# Substitutions in an antibody Fv against GTP cyclohydrolase 1 feedback regulatory protein

## The starting design

Target, GTP cyclohydrolase 1 feedback regulatory protein: MPYILISTQIRLETGPTMVGDEYSDPSIMNYLGARKITVLGNNFSEYHVDEPPRLVLDKLDKIGYRVVSMTGVGQTLVWCLHKESSNTL

Starting Fv: VH: EVQLVESGGGLVQPGGSLRLSCAASGFTSDYYEYHWVRQAPGKGLEWVASISVFLDMESYADSVKGRFTISADTSKNTAYLQMNSLRAEDTAVYYCAREEFGYDEDNNIGQNMYWGQGTLVTVSS VL: DIQMTQSPSSLSASVGDRVTITCRASQSIDFLLAWYQQKPGKAPKLLIYSASNLASGVPSRFSGSRSGTDFTLTISSLQPEDFATYYCQQHFLGTRTFGQGTKVEIK

In silico complex, binder last:
Amino acid sequence: MPYILISTQIRLETGPTMVGDEYSDPSIMNYLGARKITVLGNNFSEYHVDEPPRLVLDKLDKIGYRVVSMTGVGQTLVWCLHKESSNTL
Amino acid sequence: EVQLVESGGGLVQPGGSLRLSCAASGFTSDYYEYHWVRQAPGKGLEWVASISVFLDMESYADSVKGRFTISADTSKNTAYLQMNSLRAEDTAVYYCAREEFGYDEDNNIGQNMYWGQGTLVTVSS
Amino acid sequence: DIQMTQSPSSLSASVGDRVTITCRASQSIDFLLAWYQQKPGKAPKLLIYSASNLASGVPSRFSGSRSGTDFTLTISSLQPEDFATYYCQQHFLGTRTFGQGTKVEIK
Repeated sequence: MPYILISTQIRLETGPTMVGDEYSDPSIMNYLGARKITVLGNNFSEYHVDEPPRLVLDKLDKIGYRVVSMTGVGQTLVWCLHKESSNTL
Repeated sequence: EVQLVESGGGLVQPGGSLRLSCAASGFTSDYYEYHWVRQAPGKGLEWVASISVFLDMESYADSVKGRFTISADTSKNTAYLQMNSLRAEDTAVYYCAREEFGYDEDNNIGQNMYWGQGTLVTVSS
Repeated sequence: DIQMTQSPSSLSASVGDRVTITCRASQSIDFLLAWYQQKPGKAPKLLIYSASNLASGVPSRFSGSRSGTDFTLTISSLQPEDFATYYCQQHFLGTRTFGQGTKVEIK
């Protein structure tokens, strides 16, 4: 069952919003307009958009994702979204 | 070697129907979309419809909404365009395209676009 | 519908010229814009995706850029095989719209 995590620092009005990593679905990353973050000294890739989380949530809602949980850790807000399989009809 | 082969074009009267098929072979990506793009004689490209089974999303140009239906059968690697209530202005070469998504060697989000040869649809009395 | 206004509709150029084609979106489409090349009787070929990314197998003389809702395709030194029609296409939020095309002809 596909879950997506998105996160932002405590900047709800401007972004950026983190939307994926190397394990994320590339068709969803393309749909969101995500771009790789270059982080000096790191060996992993993170993907973000220059949009606030509300706009990212709206885009994900259009393709069937629903927020199932939200939490804060330090300065970071995290949303967990789930999409039910379309084949369950 | 990847290949897309369109079929089902032909001559049809206004108000008639046709079903186009696009058979895909040789593709290995699990992340893809199908598109139908048409080109009237001597004119530019016009997007018609798209389907992403994996995003559970279908989209249509306003000029064809309610008349055309895009579908895909993933078990047959085939996309379809059902065209109903055809009009003279639907006369065009219809191209099938397959868009594939992935990560390149530098982990950038990459995409490739593959096209069929096109099939001619003529709507004429 | 998002409208894509492409300019110019045609141009004449010589081998070795720098060619610039522009495309303007009627609203923000972020960087979700592609450039295609089409030769007579052939299917289109993807040149640039995501406004500035060069597609596989495309020569480096092709480049794309974005400024707001204005997008540019540049051919740094036109070659004989580059005489064709060029289209921009937006793919914002699942819809897709082509510009009207730019025909590049031999001067």

All structures and binding outcomes here were computed, and none was measured. Binder residues carry H: (heavy) or L: (light), numbered sequentially along each chain; unprefixed residues belong to the target. The parent is the best design so far.

The heavy chain lay against the helix from Pro26 to Leu32, with CDR-H3 reaching the neighbouring Ser24 loop and the strand residues Lys36 and Tyr47. The light chain touched Gly33, Arg35 and Lys59.

## Round 1: H:p.Gly102Asp + L:p.Phe31Tyr

H:Gly102 grazed Pro26, and L:Phe31 rested on Arg35. With both substitutions, predicted affinity stayed about where it was, and the parent was retained. Aspartate still only grazed Pro26, while tyrosine kept the Arg35 contact, its hydroxyl apparently adding little.

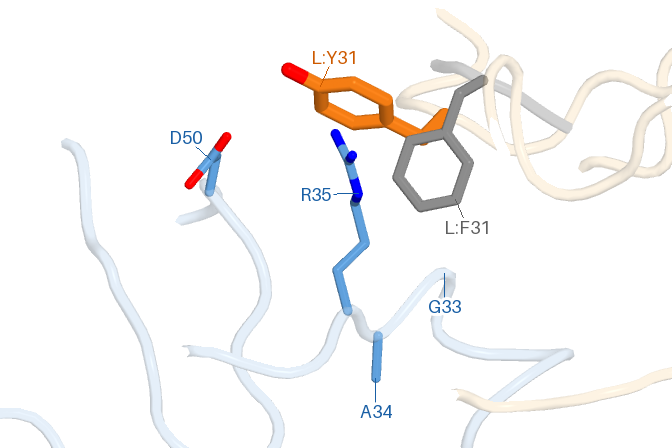
L:p.Phe31Tyr near Arg35, with the old side chain gray, the new one orange and target residues blue. In every panel, a dashed line is a polar contact in that particular model; some don't hold up in repeat predictions, and the text doesn't count them.

## Round 2: H:p.Tyr103Trp

H:Tyr103 hydrogen-bonded to the Ser24 backbone and packed against Ser24, Pro26 and Tyr47. The tryptophan variant was predicted to bind more weakly than the parent and was dropped. It could not be placed reliably on the target. Tryptophan is bulkier and lacks the hydroxyl, so it may have spoiled both the fit and the bond.

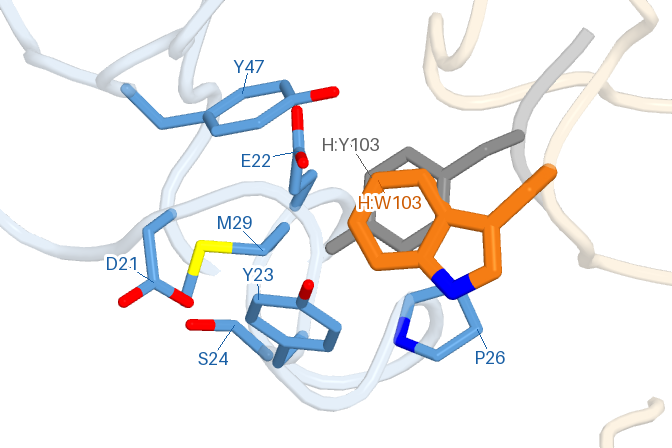
H:p.Tyr103Trp beside Ser24, Pro26 and Tyr47.

## Round 3: H:p.Phe101Val + H:p.Asp106Asn

H:Phe101 covered Pro26, Ser27 and Asn30, and H:Asp106 made a backbone hydrogen bond to Lys36. In the prediction, this variant performed on par with the parent, which stayed. Valine kept Pro26 and Asn30 but lost Ser27, now touched by H:Leu55. Asparagine kept the Lys36 bond, as expected for a contact that needs no side-chain charge.

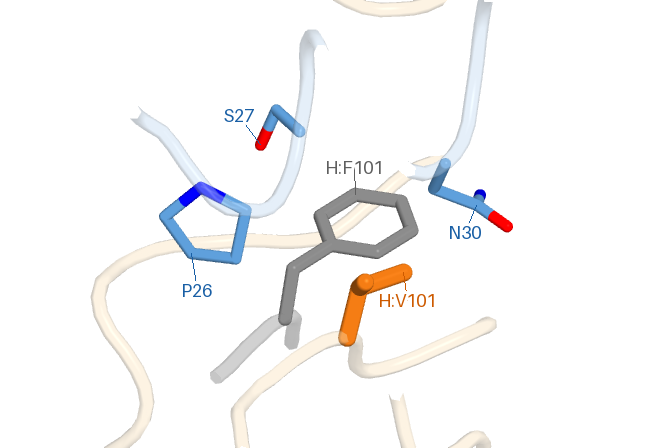
H:p.Phe101Val beside Pro26, Ser27 and Asn30.

## Round 4: H:p.Gly102Arg + H:p.Ile109Tyr + L:p.Leu32Ser

H:Gly102 skimmed Pro26, H:Ile109 nestled against Met29, Ala34 and Tyr47, and L:Leu32 lay on Gly33. Against this combination, the parent was predicted to remain the better binder and was kept. No dependable pose emerged. Two larger side chains may have crowded CDR-H3, but none of the three substitutions could be blamed alone.

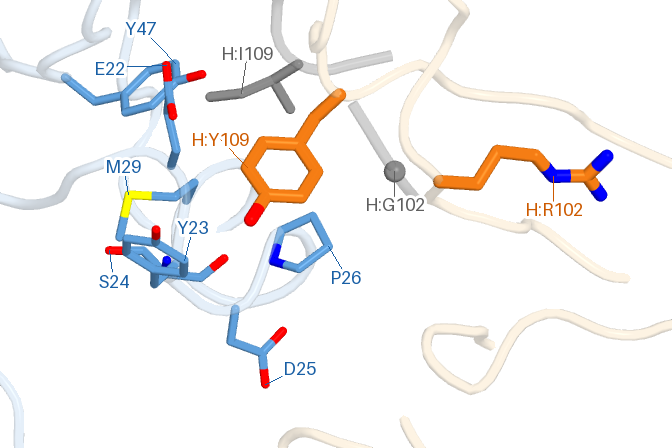
H:p.Ile109Tyr + H:p.Gly102Arg near Pro26, Met29 and Tyr47, overlaid on the parent's pose.

## Round 5: H:p.Tyr103Gln + H:p.Gln111Gly + L:p.Phe31Leu

H:Tyr103 sat among Ser24, Pro26 and Tyr47, H:Gln111 brushed Asn30, and L:Phe31 leaned on Arg35. With these substitutions, predicted affinity fell, and the variant was discarded. Its placement was uncertain. Together with round 2, this suggested a need for tyrosine's ring and hydroxyl at H:103, although the other substitutions may have contributed.

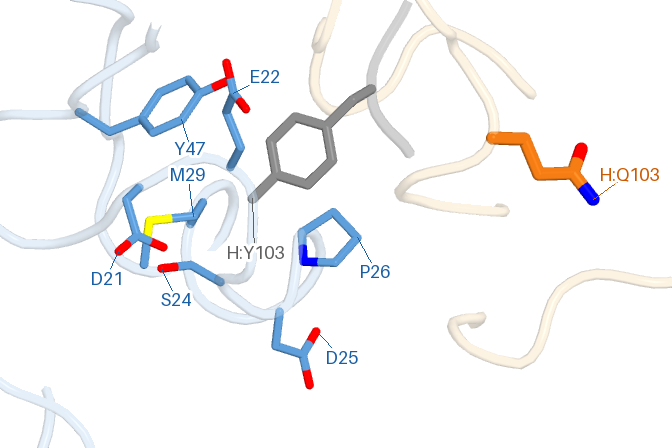
H:p.Tyr103Gln near Ser24, Pro26 and Tyr47, overlaid on the parent's pose.

## Round 6: L:p.Leu32Gln

L:Leu32 packed against Gly33, just past the end of the helix. The glutamine variant was predicted to bind more strongly and became the parent. It kept the Gly33 contact and hydrogen-bonded to Lys59 and the Tyr31 backbone, while L:Asp30 gained a bond to the Asp50 backbone. Helix ends expose backbone carbonyls, which an amide with enough reach could plausibly satisfy and leucine could not.

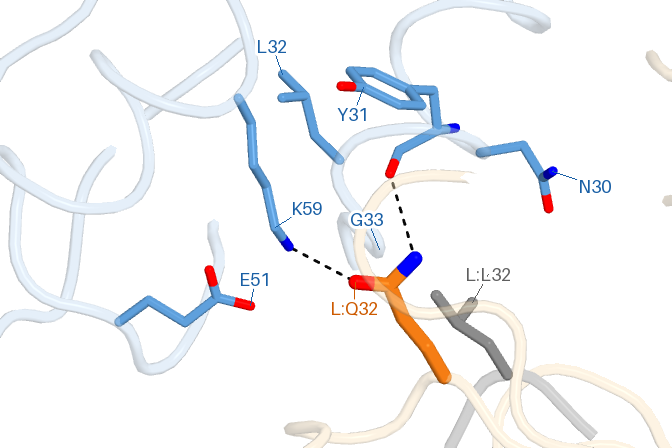
L:p.Leu32Gln beside Tyr31, Gly33 and Lys59.

## Round 7: H:p.Asn107Gly

H:Asn107 hydrogen-bonded to Glu22 and, through the backbone, to Tyr47. The glycine variant performed on par with the parent in the model and was not adopted. The Glu22 bond disappeared, the Tyr47 bond survived, and H:Gln111 gained one to Asn30. The asparagine side chain seemed dispensable.

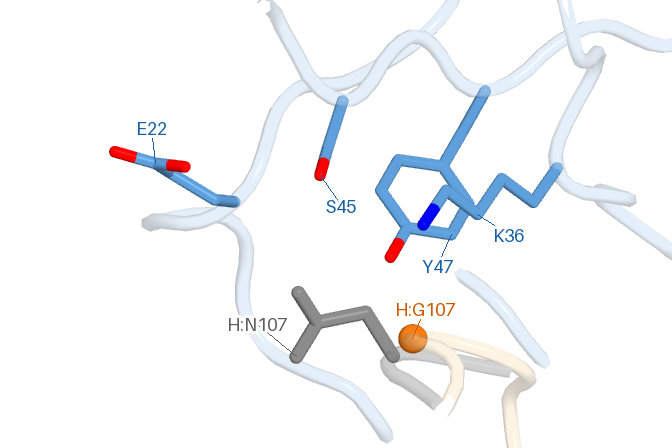
H:p.Asn107Gly near Glu22 and Tyr47.

## Round 8: H:p.Tyr31Ile + L:p.Gly94Met

H:Tyr31 lay over Asp25 and Pro26, while L:Gly94 just reached the target's Tyr31. The parent was predicted to remain by far the better binder and was kept. Isoleucine traded Asp25 for Ser27, and methionine pressed on the target's Tyr31. H:Met57 lost that same tyrosine, and H:Leu55 lost Ser27 and Ile28. Either substitution might have displaced CDR-H2 from the helix.

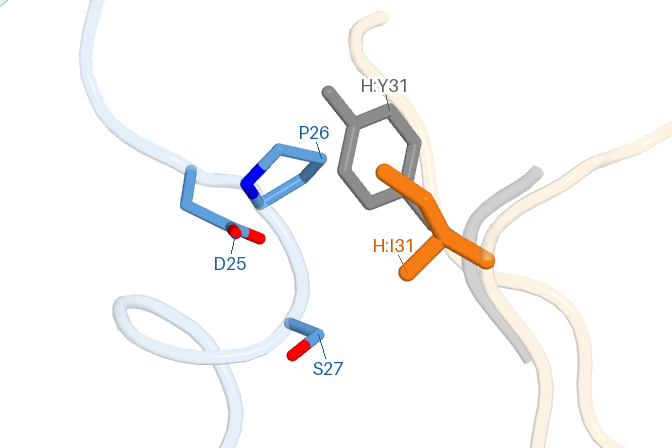
H:p.Tyr31Ile beside Asp25, Pro26 and Ser27.

## Round 9: H:p.Asn107Ser

H:Asn107 still bonded to Glu22 and Tyr47. With serine, predicted affinity was about unchanged, so the parent stood. As with glycine, only the backbone bond to Tyr47 remained, again suggesting that the Glu22 bond was worth little.

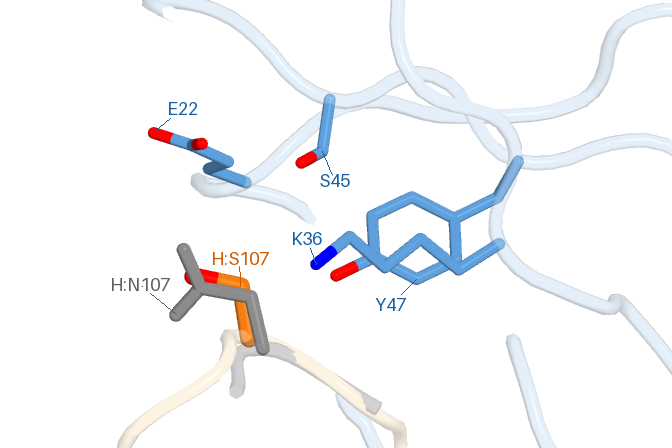
H:p.Asn107Ser near Glu22 and Tyr47.

## Round 10: L:p.Asp30Leu + L:p.Phe92Tyr

L:Asp30 bonded to the Asp50 backbone and touched Glu51, placing its charge near both acids. L:Phe92 packed against Lys59. This variant was predicted to bind more strongly than the parent and replaced it.

Leucine kept the Glu51 contact without the charge, and tyrosine hydrogen-bonded to Glu51 while still lying on Lys59. L:Gln32 exchanged its Lys59 bond for one to the Asn30 backbone. Relief of repulsion, the new hydroxyl or both could explain the gain.

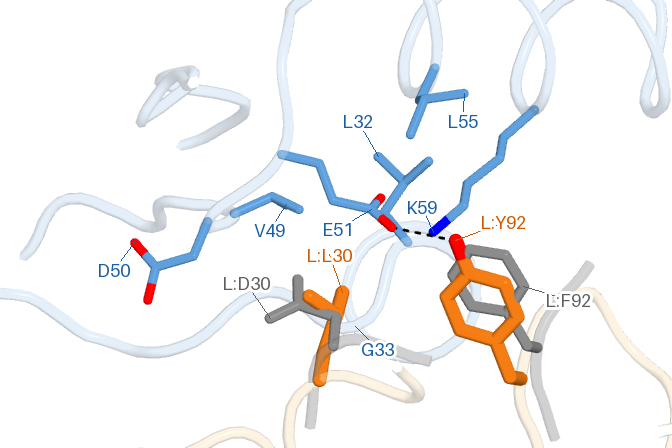
L:p.Asp30Leu + L:p.Phe92Tyr beside Asp50, Glu51 and Lys59.

## Round 11: H:p.Val53Pro + H:p.Met57Leu + L:p.Leu93Gly

H:Val53 had no lasting target contact, H:Met57 touched Tyr31 and Ile63, and L:Leu93 rested on Lys59. The variant performed better than the parent in the prediction and was carried forward.

Proline made no steady contact either, H:Leu57 added Lys62 to methionine's partners, and glycine only skimmed Tyr31 and Lys62. L:Tyr92 gained a hydrogen bond to Lys59. A stiffer CDR-H2 or closer hydrophobic packing might have helped, but no substitution was tested separately.

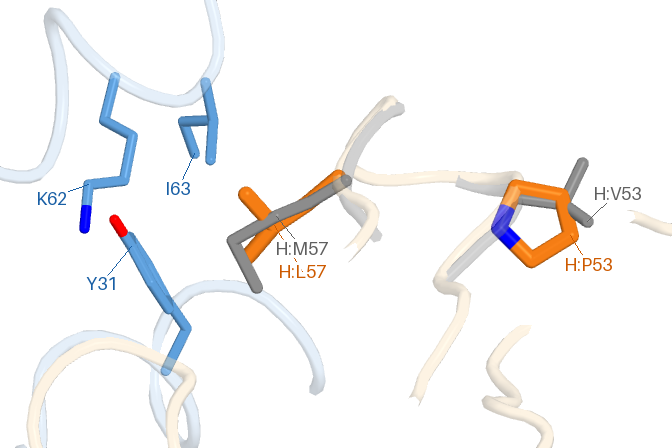
H:p.Met57Leu + H:p.Val53Pro, shown with Tyr31, Lys62 and Ile63.

## Round 12: H:p.Asn107Gly

In this parent, H:Asn107 packed against Lys36 and kept its backbone bond to Tyr47. The parent was predicted to be roughly matched by the glycine variant, and it stayed. The Lys36 packing went and the Tyr47 bond persisted, consistent with a mainly backbone role.

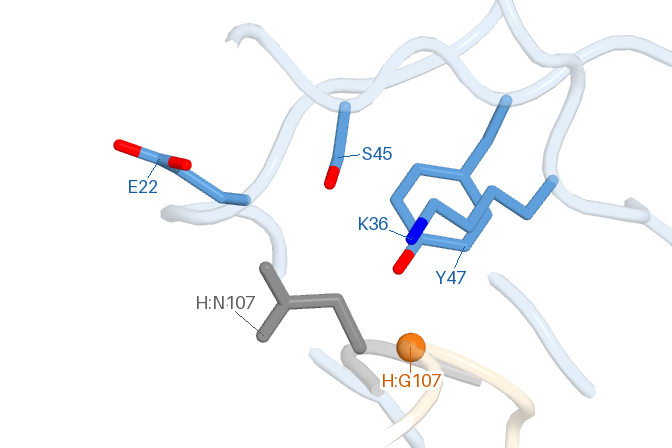
H:p.Asn107Gly near Lys36 and Tyr47.

## Round 13: L:p.Gly93Trp

L:Gly93 made only glancing contact with Tyr31 and Lys62. With tryptophan, predicted affinity held about level, and glycine was retained. The indole spread over Asp58, Lys59 and Lys62, but L:Tyr92 lost its Lys59 bond and H:Asn107 its Lys36 packing. Gains and losses may have cancelled; small size was apparently not required here.

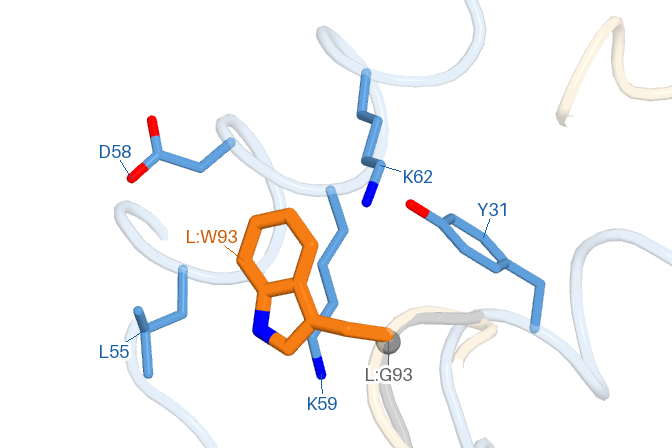
L:p.Gly93Trp beside Asp58, Lys59 and Lys62.

## Round 14: H:p.Leu55Ile + L:p.Arg96Trp

H:Leu55 packed against Ile28, Tyr31 and Ile63, with a backbone bond to Lys83; L:Arg96 had no persistent contact. The variant was predicted to bind about as strongly as the parent and was set aside. Isoleucine reproduced leucine's contacts, and tryptophan found no steady partner. The hydrophobic patch seemed to accept either isomer.

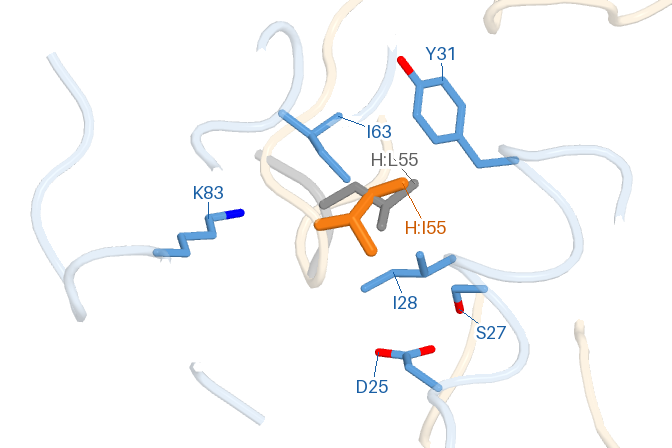
H:p.Leu55Ile among Ile28, Tyr31, Ile63 and Lys83.

## Round 15: L:p.Gln32Asn

L:Gln32 hydrogen-bonded to the backbones of Asn30 and Tyr31 and lay on Gly33. The asparagine variant performed worse in the model, so glutamine stayed. Asparagine only brushed Asn30 and Gly33, and L:Tyr92 lost its Lys59 bond. One methylene shorter, the amide probably could not reach the helix backbone.

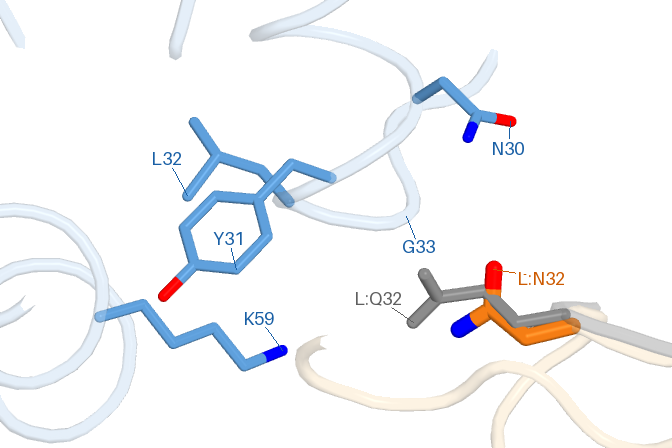
L:p.Gln32Asn near Asn30, Tyr31 and Gly33.

## The best design

The round 11 variant was best overall: VH: EVQLVESGGGLVQPGGSLRLSCAASGFTSDYYEYHWVRQAPGKGLEWVASISPFLDLESYADSVKGRFTISADTSKNTAYLQMNSLRAEDTAVYYCAREEFGYDEDNNIGQNMYWGQGTLVTVSS VL: DIQMTQSPSSLSASVGDRVTITCRASQSILFQLAWYQQKPGKAPKLLIYSASNLASGVPSRFSGSRSGTDFTLTISSLQPEDFATYYCQQHYGGTRTFGQGTKVEIK

It carried H:p.Val53Pro + H:p.Met57Leu + L:p.Asp30Leu + L:p.Leu32Gln + L:p.Phe92Tyr + L:p.Leu93Gly. It was predicted to bind far better than the start, with a confidently modelled interface that included a salt bridge from H:Asp56 to Lys83.

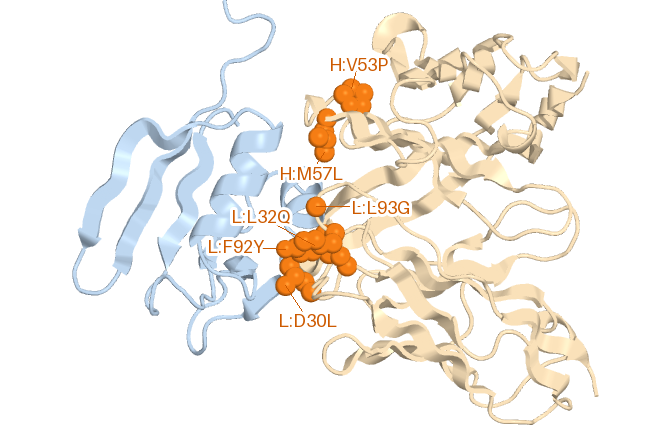
The whole complex, with the target pale blue, the binder pale orange and side chains that differ from the start as orange spheres.

## What this target wants

The predictions favored tyrosine at H:103, between Ser24, Pro26 and Tyr47, and glutamine at L:32, long enough to hydrogen-bond to the helix end. They favored aliphatic side chains at H:55 and H:57 against Ile28, Tyr31 and Ile63. Near Glu51, the preferred pairing was uncharged leucine at L:30 with tyrosine at L:92, which also engaged Lys59. H:106 and H:107 appeared to work mainly through backbone bonds, and L:93 accepted very different sizes.

The predictions argued against replacing H:Tyr103, shortening L:Gln32 and, less directly, placing an acid near Asp50 and Glu51. H:Tyr31, H:Ile109 and L:Gly94 seemed safest left alone, though they were changed only in combinations.